# Side chains at the interface of a minibinder for adenosylcobinamide kinase

The target was bacterial adenosylcobinamide kinase.

Target sequence: MMVLITGGSGSGKSAYAEKASVTLAGEGTLYYLATMQVYDEEGRKKIERHQRLRAGKGFQTIEQPVNITEVAAKMEDSRKTVLLECMSNLTANEMFSFSEIKQPDEVVEKIYKGIGLLKEKTDHLLIVTNNVFEDGITYDTATTDYLQALGKINEKLAEFADVVTEVVVGIPVPVKGCPVA

Starting binder sequence: MTPKEKANAGIQIAKKLAEKSGLSDELLYALVKIQMFASVREAKKQGGEGIEELKQAFFKYMNELMDKVLDN

Backbone model:
């Protein structure tokens, strides 16, 4: 099953996504696919603290800030559930982490292909993302390109996913299909 | 402007965008990162002076946001 999860700040979407992943995994292997880049020792300590908390829930963490096509080779040959958190970071990382800024269409194609591979190589895939809203404000080129890429990725993933859920004040709201948990 | 002041200016741009758009903490974090990359790129065009100090100022704020993002 592929599940797309969205929500605003403080919505409880991460807690919901973790609960849904544990539910779908059952006795299977449970992976947390972390897209947060580590820039310094303070950031490393924060990431490791949260990895320990998630390990208590049964998650094995794979740090993959870019190139998610590489993830399948890092997983066990088992029944697998993967929680990817989050698409907003992955999109920014793919666009800006290389020597040249990547174009929106190139980023969208790369991520969508990688998600397709992950879906094929896992029993359940859950993805946390954020909505992009048009507000009529003109942004700089880099910001505009990023928002365009993330918006297009979200559109394509919502079409591809079996279930789309928006979490609002801790409540899973169905957008497509029946919410998990 | 000093590298620290440039970083703060970029952070304020990201915060204003997030407030007007009702964006999540994850999107605010990404927008701050984008402002960091834009600022570093501009500094490289101007001779590359102060890039490490500039990055460290952005990292400090990004680490403050990281707890909110990871605890969401």
């Amino acid at each position: 099953m592929m599940v797309l999860i969205t929500g605003g700040s403080g919505s409880g979407k991460s807690a919901y996504a973790e609960k849904a992943s544990v539910t779908l995994a059952g006795e299977g292997t449970l992976y947390y696919l972390a897209t947060m880049q580590v820039y310094d020792e303070e950031g490393r300590k924060k990431i490791e603290r949260h990895q320990r908390l998630r390990a208590g829930k049964g998650f094995q963490t794979i740090e993959q800030p870019v190139n998610i096509t590489e993830v399948a080779a890092k997983m066990e040959d088992s029944r697998k559930t993967v929680l990817l958190e989050c698409m907003s970071n992955l999109t920014a990382n793919e666009m800006f982490s290389f020597s040249e800024i990547k174009q929106p269409d190139e980023v969208v194609e790369k991520i969508y292909k990688g998600i397709g591979l992950l879906k094929e190589k896992t029993d359940h895939l859950l993805i946390v993302t954020n909505n992009v809203f048009e507000d009529g404000i003109t942004y700089d080129t880099a910001t505009t390109d990023y928002l365009q890429a993330l918006g297009k990725i979200n559109e394509k993933l919502a079409e591809f996913a079996d279930v789309v859920t928006e979490v609002v004040v801790g409540i899973p709201v169905p957008v497509k299909g029946c919410p998990v948990a | 402007m000093t590298p620290k002041e440039k970083a703060n200016a970029g952070i304020q741009i990201a915060k204003k965008l997030a407030e007007k758009s009702g964006l999540s903490d994850e999107l605010l974090y990404a927008l701050v990162k984008i402002q960091m990359f834009a600022s570093v790129r501009e500094a490289k065009k101007q001779g590359g002076e102060g890039i490490e100090e500039l990055k460290q100022a952005f990292f400090k704020y990004m680490n403050e946001l990281m707890d909110k993002v990871l605890d969401n």

All structures and binding outcomes described here came from a model, and none was measured.

## The second and third helices

The first candidate combined A30V, F59Y and L70F, and it was predicted to bind better than the start. On the binder's second helix, Val30 reached target Ser88 and Asn89 as well as Tyr146. On the third, Phe70 added target Met36 to leucine's contacts, while Tyr59 kept the same partners. Fuller packing may explain the gain, though no single mutation could be credited. All three were carried forward.

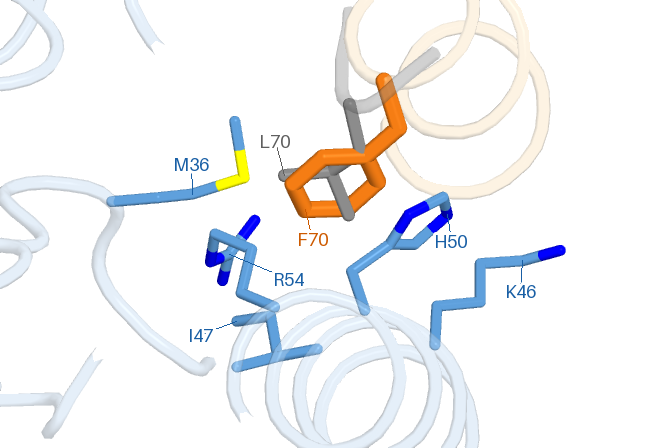
L70F beside target Met36, Lys46, Ile47 and His50, with the old side chain gray, the new one orange and target residues blue. Each close-up shows one of several predicted models, with close polar atoms joined by dashes; the description keeps to bonds found in a majority of the models.

With L23R, L31H and F70K, predicted affinity decreased. Binder Arg23 and His31 only grazed the target. Lys70 kept target His50 but lost Met36, Lys46 and Ile47, suggesting that a charged chain was a poor substitute for a ring on this partly nonpolar patch.

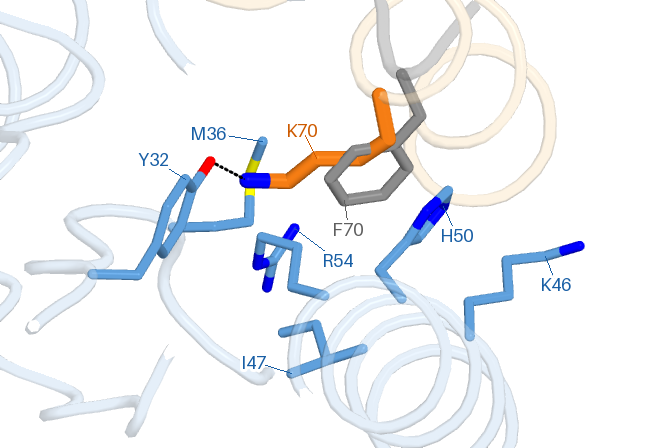
F70K with target Met36, Lys46, Ile47 and His50.

## From the first helix to the third

S21L left predicted affinity about the same and was not kept. The serine had hydrogen-bonded to target Asp135 and Tyr139, whereas leucine simply rested against Asp135. The new packing may have roughly repaid the lost bonds.

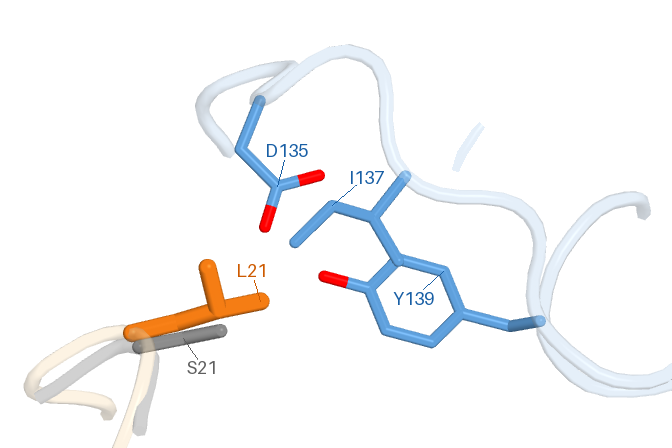
S21L near target Asp135, Ile137 and Tyr139.

I34T, on the second helix, was predicted to destabilize the complex. Isoleucine had lain against target Phe96 and Tyr146, while threonine kept Phe96 and exchanged Tyr146 for Ala142. A smaller, more polar side chain probably suited these aromatic neighbors less well.

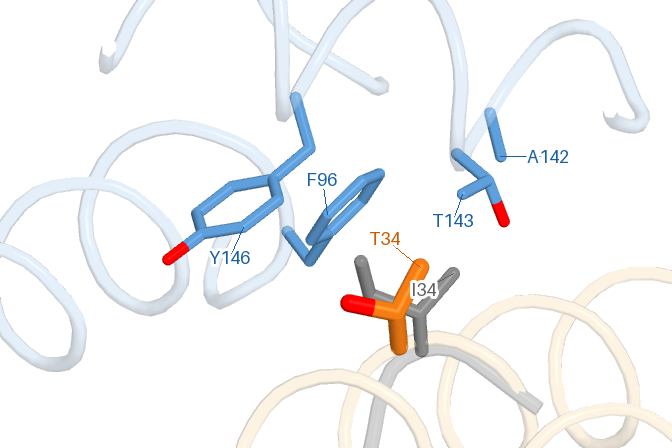
I34T among target Phe96, Ala142 and Tyr146.

A candidate carrying Q35M, Y59F and N63K was far less likely to bind, by the model. Binder Gln35 had hydrogen-bonded to target Asp140, and binder Asn63 to target Asp40. Both bonds disappeared, as did position 59's contact with Asp40. Lys63 formed no salt bridge despite its acidic neighbors, so the polar losses may have gone uncompensated.

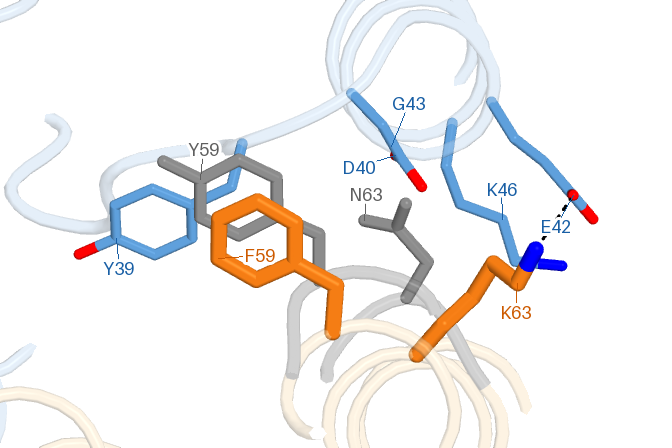
N63K and Y59F beside target Tyr39, Asp40 and Glu42.

The M66Q candidate was predicted to bind worse. On the third helix, methionine had covered target Met36, Gly43 and Lys46, but glutamine lost Gly43. Glycine lets a neighbor approach the helix backbone closely, and a flexible nonpolar chain probably filled that space better than an amide.

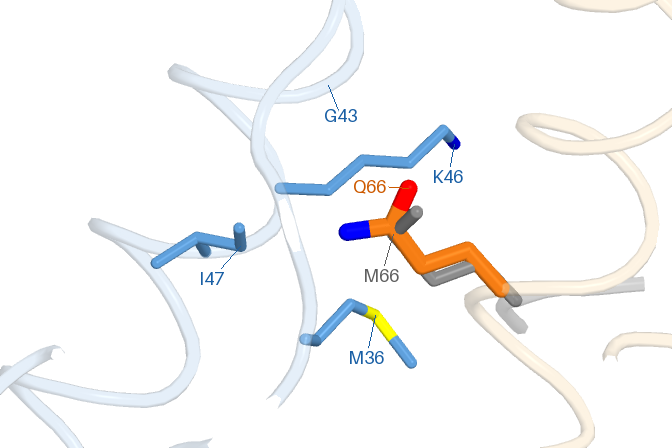
M66Q with target Met36, Gly43 and Lys46.

## Around target Phe96 and Asp40

Predicted affinity increased with F37V, which joined the best design so far. Valine touched target Phe96 just as phenylalanine had. Nearby, binder Val30 gained target Ala92 and binder Lys33 gained a hydrogen bond to target Tyr39, while both let go of Asn89. The smaller residue may have allowed the second helix to settle more comfortably.

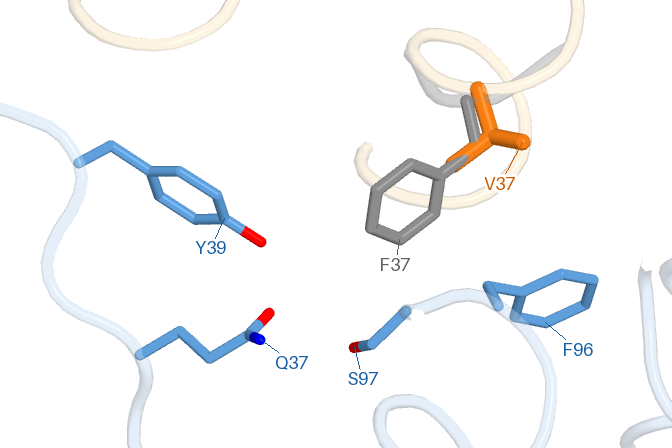
F37V near target Tyr39, Phe96 and Ser97.

N63W made binding less likely, by the model. Tryptophan preserved the hydrogen bond to target Asp40 and spread onto Tyr39 and Gly43. However, binder Met66 lost target Gly43, and binder Asp25 lost its backbone hydrogen bond to target Ser9. The bulky ring may have gained its contacts at the expense of others.

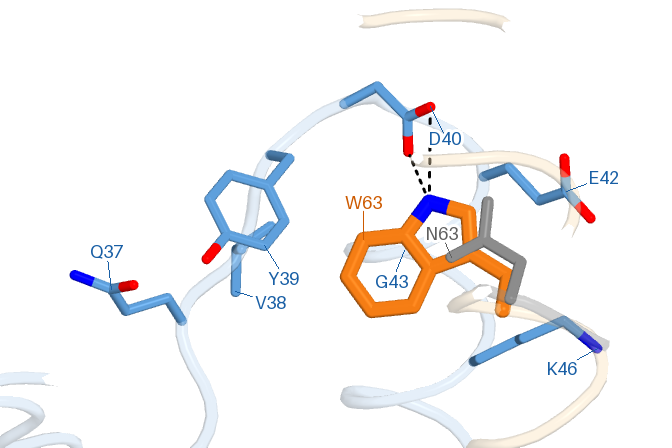
N63W among target Tyr39, Asp40, Glu42 and Gly43.

## The surface around target Tyr139

Together, L17I, S21L and A38L were predicted to stabilize the complex, and all were kept. Binder Ile17 stayed on target Tyr139, and Leu21 replaced serine's hydrogen bonds with packing against target Asp135 and Tyr139. Binder Leu38 reached target Ala142, where alanine had made no lasting contact. Since S21L alone had been neutral earlier, the gain probably depended on its companions or the changed setting.

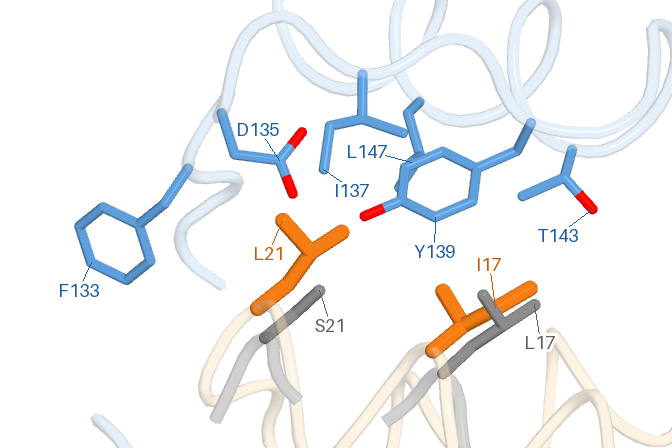
S21L and L17I beside target Asp135, Ile137 and Tyr139.

## Charged and polar contacts

Predicted affinity decreased with E26K, R41K and N72S. Binder Glu26 had formed a salt bridge with target Lys13, and its replacement paired with target Glu85 instead. Lys41 still touched target Ile101, but Ser72 lost asparagine's hydrogen bond to the backbone of target Gly10. The new charge pair apparently did not make up for what was lost.

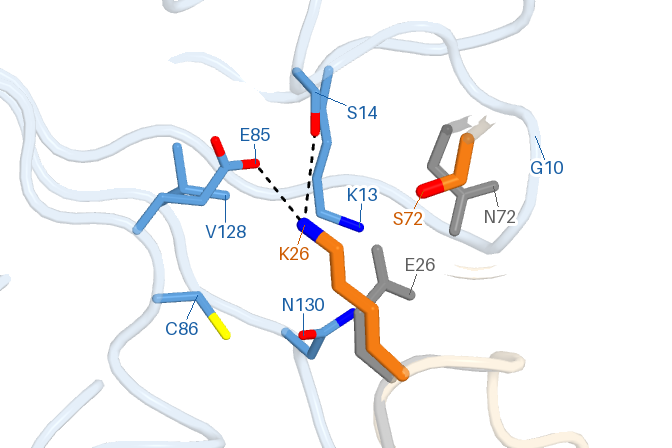
E26K and N72S with target Gly10, Lys13 and Glu85.

R41I alone was predicted to bind far worse. Arginine, on the second helix, had leaned against target Ile101. The model could not place the variant reliably, so there were no new contacts to interpret, and that modest old contact did not explain so large a drop.

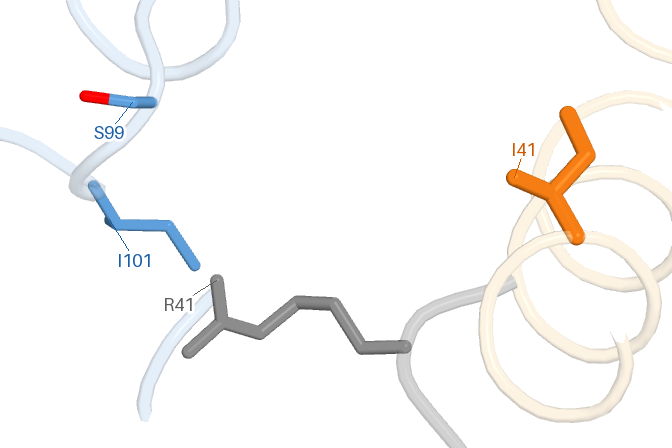
R41I laid onto the earlier design's pose, near target Ser99 and Ile101.

The combination of D25E, N63E and D67L was predicted to destabilize the complex. Binder Glu25 retained the backbone hydrogen bond to target Ser9. Glu63, however, traded a hydrogen bond for a negative charge near target Asp40 and Glu42, and Leu67 gave up the salt bridge to target Lys46. Added repulsion and lost attraction were both plausible causes.

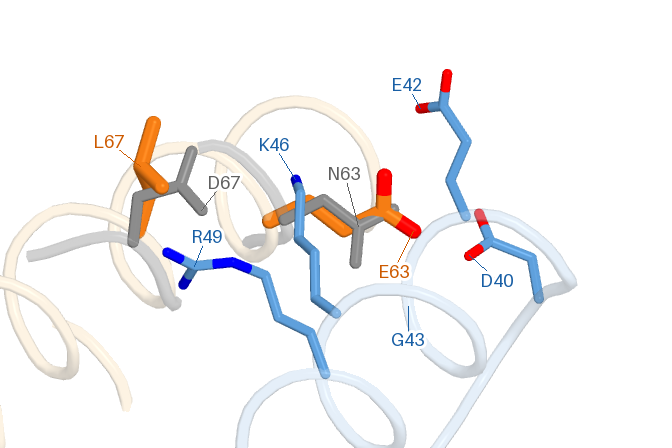
N63E and D67L beside target Asp40, Glu42 and Lys46.

L21I, Q35E and N63I brought a large decrease in predicted affinity. Binder Ile21 left target Asp135 and gained Val132, Leu147 and a backbone hydrogen bond with Phe133. Meanwhile, Glu35 put a like charge beside target Asp140, and Ile63 lost the hydrogen bond to target Asp40. These polar penalties may have outweighed any benefit on the first helix.

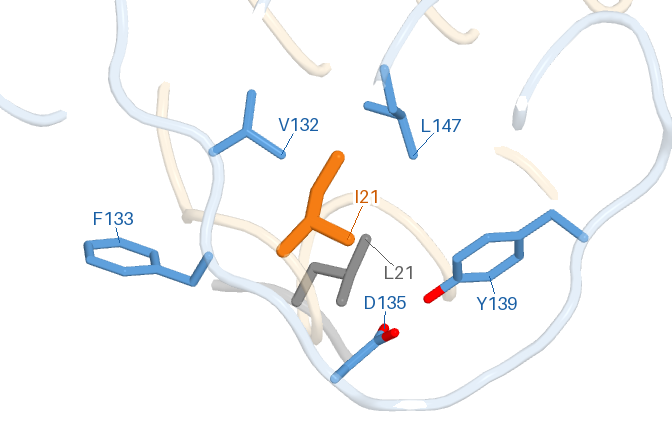
L21I among target Val132, Phe133, Tyr139 and Leu147.

## The middle helix and target Tyr39

By the model, V30M, Y59M and M62Y made binding much less likely. Binder Met30 added target Asn89, and Tyr62 stayed on target Tyr39. Met59 lost target Asp40, while binder Lys20 and Met36 slipped off target Ile137 and Tyr39, respectively. Extra bulk may have shifted the fit, though the contacts did not single out a cause.

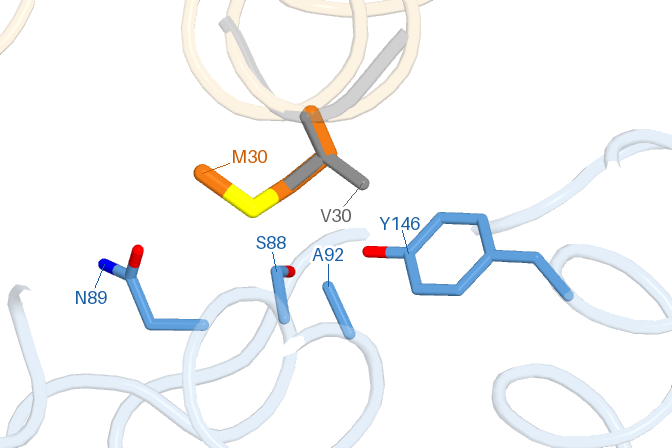
V30M with target Ser88, Asn89, Ala92 and Tyr146.

A candidate with L21M, K33S and R41Y was predicted to bind much worse, and it yielded no trustworthy structure of the complex. Serine was probably too short to reproduce Lys33's hydrogen bonds to target Gln37, Tyr39 and Asn93. Yet replacing binder Arg41 had already been costly alone, and Leu21's packing was also at stake, so the blame could not be divided.

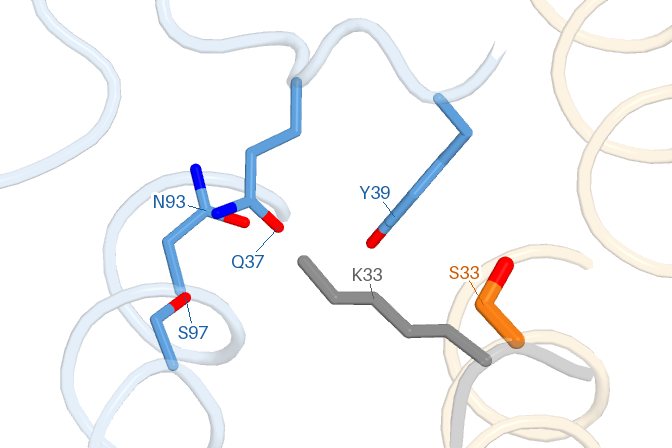
K33S laid onto the earlier design's pose, near target Gln37, Tyr39 and Asn93.

Y29A, I34M and Y59W were predicted to destabilize the complex greatly. Trimming binder Tyr29 removed its contact with target Met36, and Trp59 lost target Asp40. Met34 added target Thr143, but binder Lys33 and Met36 both parted from target Tyr39. Removing one ring while enlarging another may have unsettled this region.

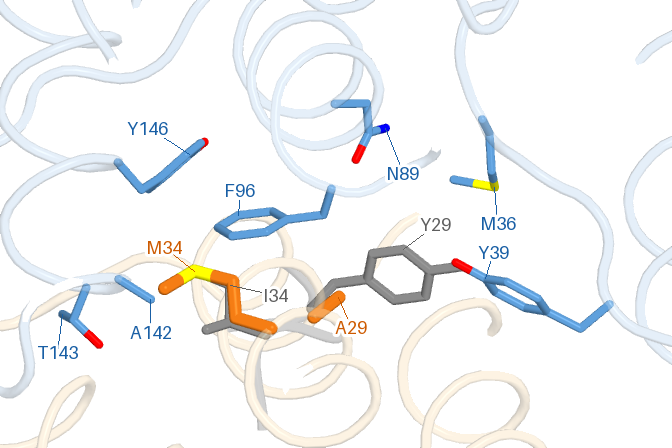
I34M and Y29A with target Met36, Phe96, Thr143 and Tyr146.

With K33R, M36K and N72Q, predicted affinity was essentially unchanged, and the best design so far stayed in place. Binder Arg33 kept lysine's hydrogen-bond partners and added target Ser97, while Lys36 largely withdrew from target Tyr39. Position 72 switched its hydrogen bond from target Gly10 to Gly12. Gains and losses may have canceled.

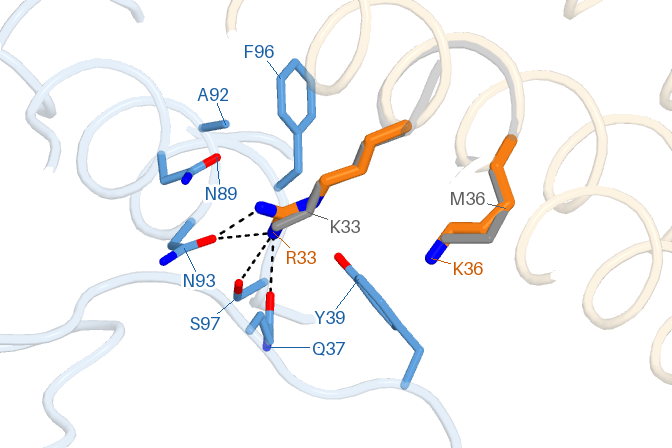
K33R and M36K near target Gln37, Tyr39, Asn93 and Ser97.

## The whole interface

The best design overall carried L17I, S21L, A30V, F37V, A38L, F59Y and L70F. It was predicted to bind far better than the start, with a confidently modelled interface.

Its sequence: MTPKEKANAGIQIAKKIAEKLGLSDELLYVLVKIQMVLSVREAKKQGGEGIEELKQAFYKYMNELMDKVFDN

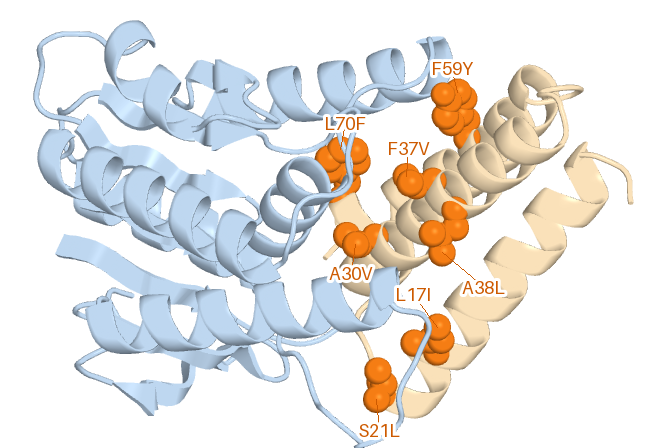
The whole complex, with the target pale blue, the binder pale orange and side chains that differ from the start as orange spheres.

The predictions favored nonpolar packing from all three binder helices. On the first, Ile17 and Leu21 covered target Tyr139. On the second, Val30, Ile34, Val37 and Leu38 met the surface formed by target Ala92, Phe96, Ala142 and Tyr146. On the third, Met66 and Phe70 lay against target Met36 and Lys46. Single mutations gave the clearest evidence, favoring isoleucine over threonine at 34, valine over phenylalanine at 37 and methionine over glutamine at 66. Support for aromatic residues at 29, 59 and 70 came only from combined changes.

Around that packing, the predictions favored keeping binder Arg41 and a compact, neutral Asn63 beside target Asp40. More tentatively, they favored a long, basic hydrogen-bond donor at 33 and acidic residues at 26 and 67, facing target Lys13 and Lys46. They disfavored candidates that put negative charge beside target Asp40, Glu42 or Asp140, polar residues at binder positions 34, 66 or 70, or a bulky ring at 63, even when that ring touched more of the target.